Substitutions in an antibody Fv designed against urease subunit gamma

The target is urease subunit gamma from Acinetobacter baylyi: MELNPTEKDKMLIFTAGLVAERRKARGLKLNYPEAVAFISAALLEGARDGMSVAELMHYGTTLLSKSDVMDGVAEMIAEVQVEATFPDGSKLVTVHQPIV

The starting binder is an antibody Fv: VH: EVQLLESGGGLVQPGGSLRLSCAASGFHFDAYAMSWVRQAPGKGLEWVSSINTNGDRTYYADSVKGRFTISRDNSKNTLYLQMNSLRAEDTAVYYCARHLGRRSFIAFALDVWGQGTTVTVSS VL: QAVLTQPASLSASPGASASLTCTLRSGDGGELESVYWYQQKPGSPPQYLLRYYSDSHKQQGSGVPSRFSGSKDASANAGILLISGLQSEDEADYYCMIFHGNASVFGGGTKLTVL

The two are predicted to dock like this:
Amino acid sequence: MELNPTEKDKMLIFTAGLVAERRKARGLKLNYPEAVAFISAALLEGARDGMSVAELMHYGTTLLSKSDVMDGVAEMIAEVQVEATFPDGSKLVTVHQPIV
Amino acid sequence: EVQLLESGGGLVQPGGSLRLSCAASGFHFDAYAMSWVRQAPGKGLEWVSSINTNGDRTYYADSVKGRFTISRDNSKNTLYLQMNSLRAEDTAVYYCARHLGRRSFIAFALDVWGQGTTVTVSS
Amino acid sequence: QAVLTQPASLSASPGASASLTCTLRSGDGGELESVYWYQQKPGSPPQYLLRYYSDSHKQQGSGVPSRFSGSKDASANAGILLISGLQSEDEADYYCMIFHGNASVFGGGTKLTVL
Repeated sequence: MELNPTEKDKMLIFTAGLVAERRKARGLKLNYPEAVAFISAALLEGARDGMSVAELMHYGTTLLSKSDVMDGVAEMIAEVQVEATFPDGSKLVTVHQPIV
Repeated sequence: EVQLLESGGGLVQPGGSLRLSCAASGFHFDAYAMSWVRQAPGKGLEWVSSINTNGDRTYYADSVKGRFTISRDNSKNTLYLQMNSLRAEDTAVYYCARHLGRRSFIAFALDVWGQGTTVTVSS
Repeated sequence: QAVLTQPASLSASPGASASLTCTLRSGDGGELESVYWYQQKPGSPPQYLLRYYSDSHKQQGSGVPSRFSGSKDASANAGILLISGLQSEDEADYYCMIFHGNASVFGGGTKLTVL
């Protein structure tokens, strides 16, 4: 059974997010791609769990602080954007300035 | 037993200031976002302010922005609301409320409420 | 800005059902997503009842009887709180809430009278 391109992208984001989560749990500061994957995976999971777009846009700003990431990473991430599946359809979620 | 207890309400003249406190017990306070919600006499609920778990994100209703400051001290399990430049329309019962869902995706429900503290702004 | 509109009052008989509506109007034409419901009895703080997004994504508050349930009317852009088997203790004010623009937005409330 093959996944379509959208399904492959979501699996890659989820997998990268799990790796980032494990590194953060070990006390490592996340680099740029790890921080983006961490946030993106959380947004996809939240949508599947029934959070609304507005709730996810708020939630996405609560996931990482500056102390969780390497120096300069917070400023490098102006936004994180994912297309997620909600109970009432697919929607775009954009989280602005997710790390303060 | 999970509890929230507000204090610091009272009678104040317009332009005055008050500081509200909310003492939390029976749960890991630092794991929960918190809100202040007010209710004017005989009126409905109005959200005032919210703060995330570590205090680095704060949010305010337009009606209080620039005058009120929400804060928390996780070492003391206490939520605060500093209210400056008080107006008659700020007269209300002020409730402290906990957001449901320590790691729950329904974290926007307000599942635990205090009994409230009354603020009266009158000349 | 998002506004939630609720009827000011509603009456129903003991043992009957009450259907409380909460209609969303927003400046950007947004559709209602998750709706949160609260009960408030005189002299008491509000109590969380339930959340409804869809039949597959809903949540009952702790200790809230199953006779309280949520639904939506998509054509009216409205959330609905259904209370079946009404009891005298269900006489209260009921508020809906949504999360919009980093803010909790409450409806004006409905006073339910059980006659």

All structures and binding outcomes here are computed predictions, and none comes from an assay. Binder residues carry H: or L: for the heavy or light chain and are numbered sequentially along each chain. Target residues have no prefix.

The site centers on a helix bearing Ala54, Glu55, His58, Tyr59 and Thr61. On one side, the light chain meets the stretch from Arg48 to Ser52 and the loop containing Pro87. On the other, the heavy chain reaches Gln97, Pro98 and Val100. Each mutant is made from and compared with the current lead, initially the starting design.

The first mutant has threonine in place of L:Asn102, a CDR-L3 residue that hydrogen-bonds to His58. Modeling suggests that the binder loses much of its affinity, and the substitution is dropped. No reliable pose emerges, so it is only a guess that the shorter, branched threonine cannot reach His58.

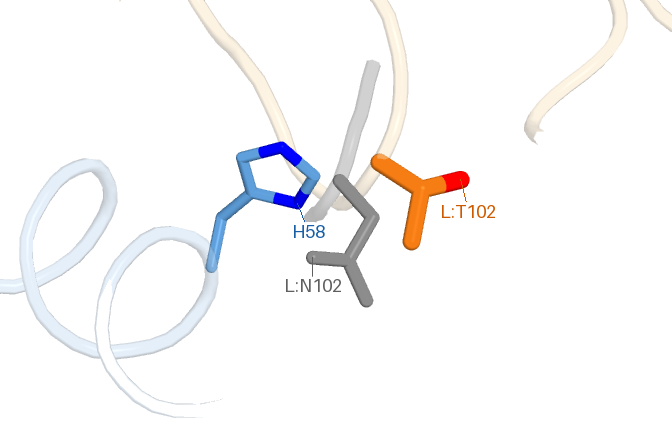
Threonine (orange) in place of L:Asn102 (gray), with target His58 (blue). In every panel, a dashed line is a polar contact in that particular model; the discussion ignores those that don't recur across predictions.

Threonine is next tried in place of L:Ser54, which grazes Pro87 from CDR-L2. With this substitution, binding is presumably enhanced, and the mutant becomes the current lead. L:Thr54 rests against Pro87, whose nonpolar ring may suit the added methyl group. Contacts also shift elsewhere, including new hydrogen bonds to Ser52 and Ser65, so the gain need not be local.

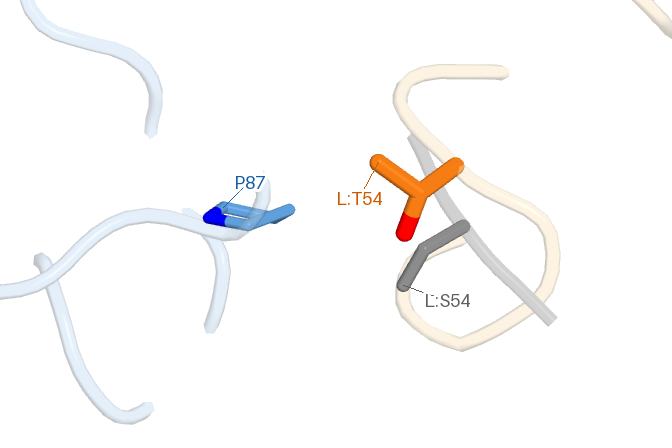
Threonine in place of L:Ser54, with target Pro87.

In CDR-H3, glutamine goes in place of H:Arg102, which lies against Tyr59 and hydrogen-bonds to it. The modeled complex suggests looser binding, and the current lead stands. Glutamine makes no stable contact, and H:Phe108 also leaves Tyr59. Reduced coverage of that aromatic ring is a plausible cause.

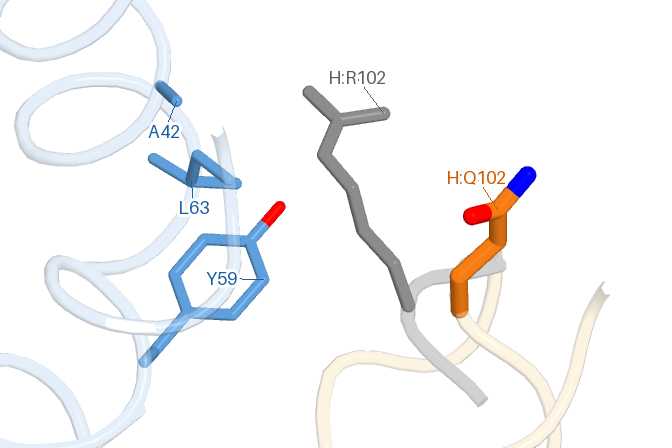
Glutamine in place of H:Arg102, with target Ala42, Tyr59 and Leu63.

A double mutant has arginine in place of L:Tyr36 in CDR-L1 and leucine in place of the framework residue L:Arg51. The tyrosine hydrogen-bonds to Glu55, while L:Arg51 forms a salt bridge with Glu55 and a hydrogen bond to the Gly50 backbone. Modeling suggests a large loss of affinity, and neither substitution is kept. The complex cannot be placed with confidence. Leucine cannot make those polar bonds and the new arginine may be poorly positioned to compensate, but the two effects cannot be separated.

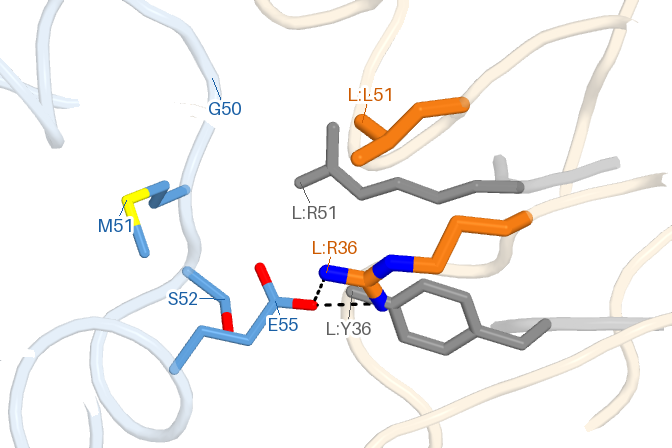
Arginine in place of L:Tyr36 and leucine in place of L:Arg51, with target Gly50, Met51, Ser52 and Glu55.

Another mutant puts glutamate in place of H:Arg102, the CDR-H3 partner of Tyr59. Binding is presumably maintained, and arginine stays. Glutamate still lies against Tyr59 and makes a backbone hydrogen bond to it. Contact with Tyr59 therefore seems to matter more here than charge.

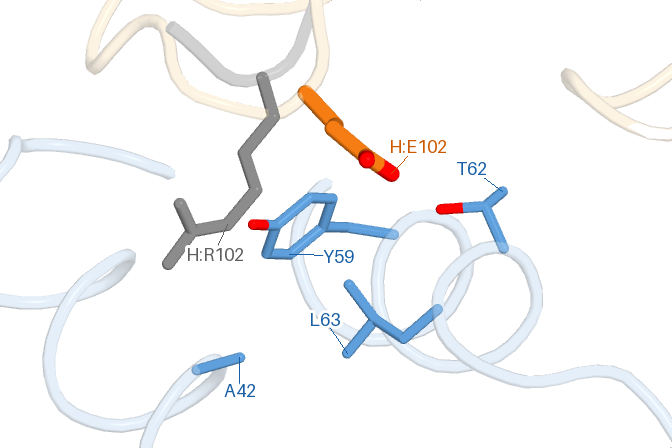
Glutamate in place of H:Arg102, with target Ala42, Tyr59, Thr62 and Leu63.

Glutamate in place of H:Ala33 in CDR-H1 is combined with leucine in place of L:Phe99 in CDR-L3. The alanine has no stable contact, and the phenylalanine only brushes Ala54 and Glu55. The modeled complex suggests much tighter binding, and both substitutions enter the current lead. H:Glu33 touches and hydrogen-bonds to His58, while L:Leu99 settles against Glu55. The carboxylate probably offers the histidine a partner that alanine cannot, and leucine may fit the helix better than a rigid ring. Neither is tested alone, so the credit belongs to the pair.

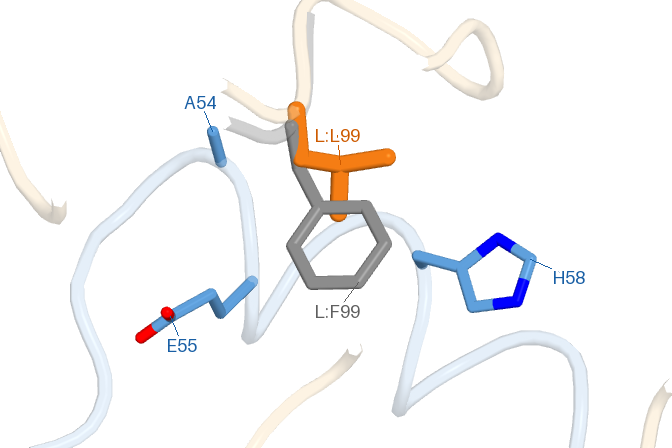
Leucine in place of L:Phe99, with target Ala54, Glu55 and His58.

In CDR-H2, threonine goes in place of H:Asn52, which has no persistent target contact in the current lead. Modeling suggests that the binder retains its affinity, and asparagine is kept. Threonine is similarly disengaged, which probably explains the lack of effect.

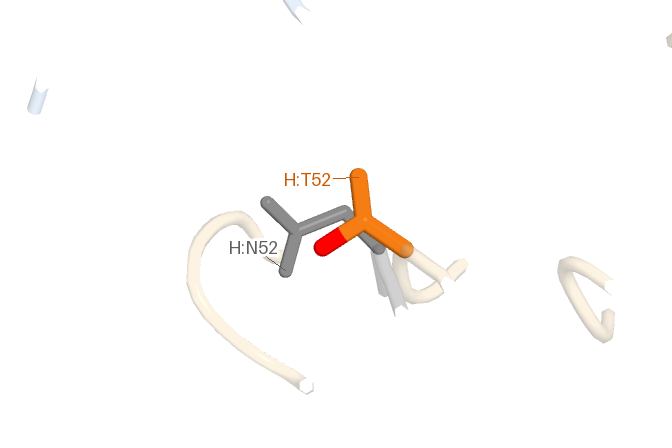
Threonine in place of H:Asn52, with no target residue close enough to draw.

The next mutant has tryptophan in place of L:Ser104, a CDR-L3 residue that also lacks a stable contact. Binding is presumably enhanced slightly, and this mutant becomes the current lead. Tryptophan makes no lasting contact either, so any benefit is likely indirect. Elsewhere, H:Asp56 gains a hydrogen bond to Ser65 and H:Tyr59 one to Thr61, although other contacts are lost.

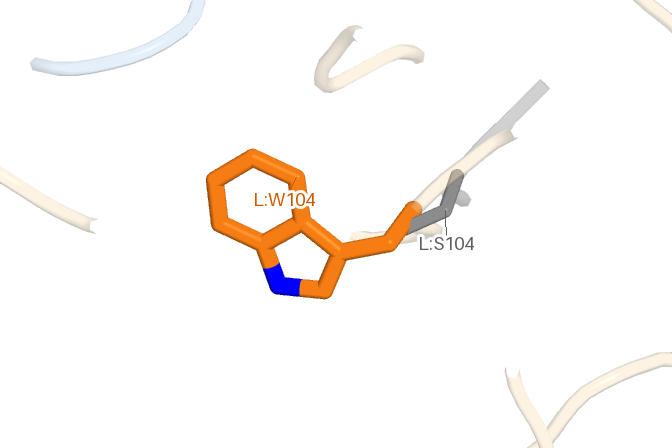
Tryptophan in place of L:Ser104, with no target residue close enough to draw.

Proline is then put in place of H:Arg102, which still contacts and hydrogen-bonds to target Tyr59. The modeled complex suggests essentially unchanged binding, and the current lead stands. Proline only skims Tyr59, so the arginine's hydrogen bond appears dispensable. Of the replacements here, only glutamine loses Tyr59 entirely, and only glutamine is predicted to weaken binding.

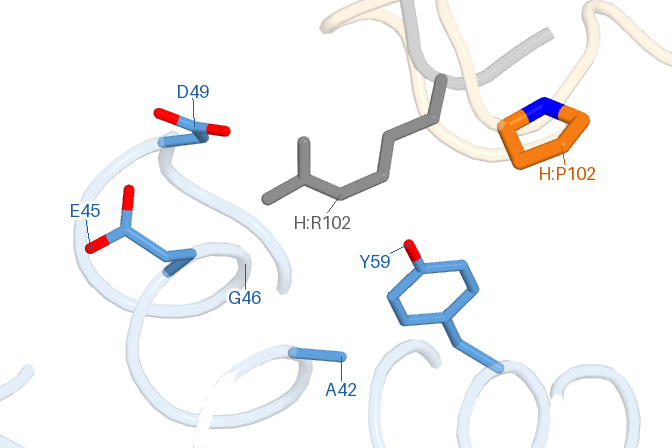
Proline in place of H:Arg102, with target Ala42, Glu45, Gly46, Asp49 and Tyr59.

In CDR-L2, tyrosine goes in place of L:His57, which rests on Gly50. Modeling suggests that affinity is retained, and histidine stays. The larger ring spans Asp49, Gly50 and Pro87, and the tyrosine hydrogen-bonds to the Arg48 backbone. The contacts do not explain why this broader footprint brings no gain.

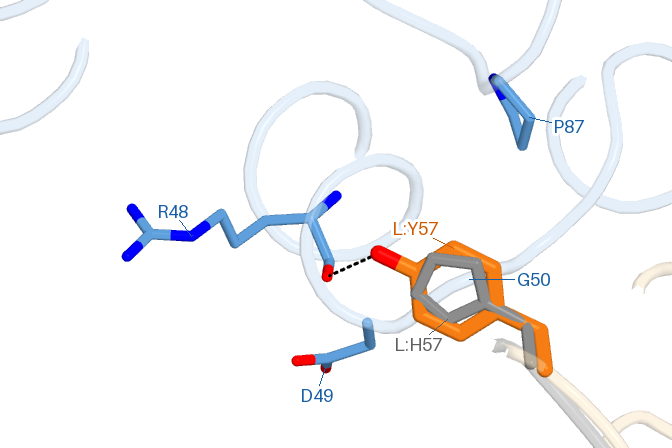
Tyrosine in place of L:His57, with target Arg48, Asp49, Gly50 and Pro87.

Histidine is tried in place of L:Tyr36, which hydrogen-bonds to Glu55. Binding is presumably reduced slightly, and tyrosine is kept. Histidine makes only marginal contact with Glu55, and L:Glu33 loses its bond to the Val53 backbone. The shorter side chain probably cannot match the reach of the tyrosine hydroxyl.

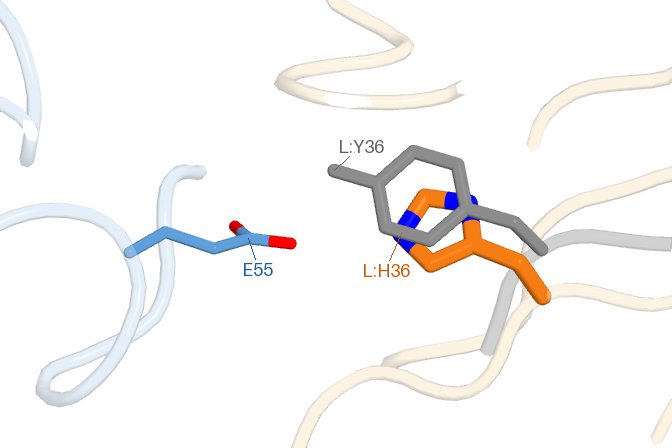
Histidine in place of L:Tyr36, with target Glu55.

Another mutant has proline in place of H:Ala107, a CDR-H3 residue with no consistent target contact. The modeled complex suggests slightly tighter binding, and the substitution joins the current lead. H:Pro107 lies against Met51, which H:Arg102 now touches too. The nonpolar ring likely suits methionine and may also steady the loop.

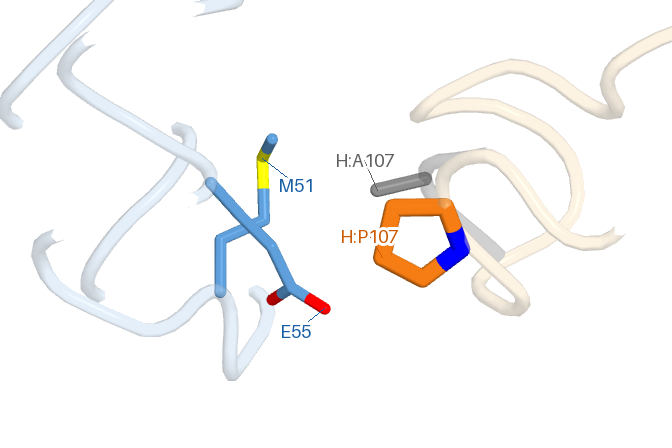
Proline in place of H:Ala107, with target Met51 and Glu55.

Farther along CDR-H3, methionine goes in place of H:Leu110, which makes no stable contact with the target. Modeling suggests that the binder keeps its affinity, and leucine remains. Methionine does not engage the target either, and exchanging similar hydrophobic residues here seems to matter little.

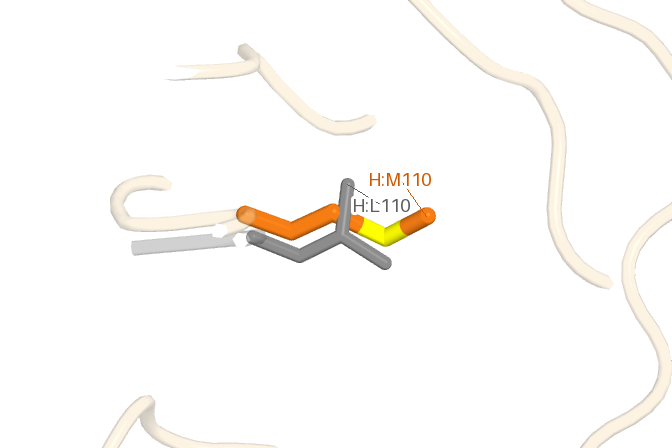
Methionine in place of H:Leu110, with no target residue close enough to draw.

Serine in place of L:Thr54, which sits against Pro87, restores the starting residue. Binding is presumably maintained, and the current lead keeps threonine. Serine now sits against Pro87 as well, suggesting that the methyl group is unnecessary in this background. The value of a substitution can depend on the rest of the design.

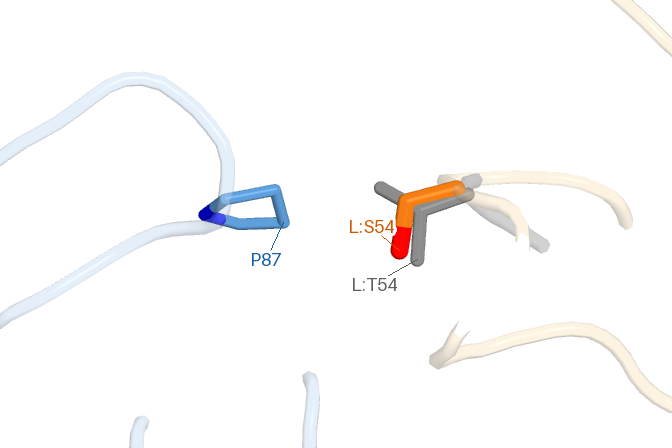
Serine in place of L:Thr54, with target Pro87.

The best design overall is the lead that acquires H:Pro107: VH: EVQLLESGGGLVQPGGSLRLSCAASGFHFDAYEMSWVRQAPGKGLEWVSSINTNGDRTYYADSVKGRFTISRDNSKNTLYLQMNSLRAEDTAVYYCARHLGRRSFIPFALDVWGQGTTVTVSS VL: QAVLTQPASLSASPGASASLTCTLRSGDGGELESVYWYQQKPGSPPQYLLRYYTDSHKQQGSGVPSRFSGSKDASANAGILLISGLQSEDEADYYCMILHGNAWVFGGGTKLTVL

It differs from the start by H:Glu33, H:Pro107, L:Thr54, L:Leu99 and L:Trp104. Its interface is modeled with confidence, and it is predicted to bind far better than the starting design.

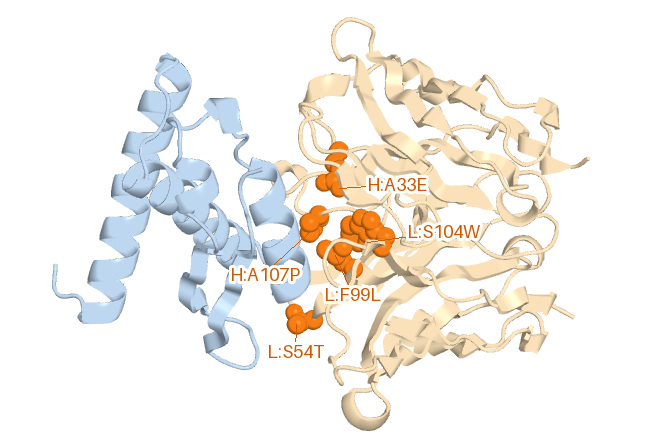
The whole final complex, with the target pale blue, the binder pale orange and the side chains that differ from the start as orange spheres.

The predictions favor a binder that surrounds His58 and Glu55 with polar partners of sufficient reach. His58 takes hydrogen bonds from glutamate at H:33 and asparagine at L:102, while Glu55 pairs with tyrosine at L:36 and arginine at L:51. The nonpolar L:Leu99 and H:Phe108 lie against both target residues. The largest predicted gain comes here, from H:Glu33 and L:Leu99 together.

Around this center, the predictions favor proline at H:107 against Met51, a small residue at L:54 against Pro87 and, slightly, tryptophan at L:104. Position H:102 accepts arginine, glutamate or proline, all of which keep some contact with Tyr59. The predictions argue against threonine at L:102, glutamine at H:102, histidine at L:36, and arginine at L:36 combined with leucine at L:51. Extra contacts at the edge of the site, such as those of tyrosine at L:57, do not by themselves improve predicted binding.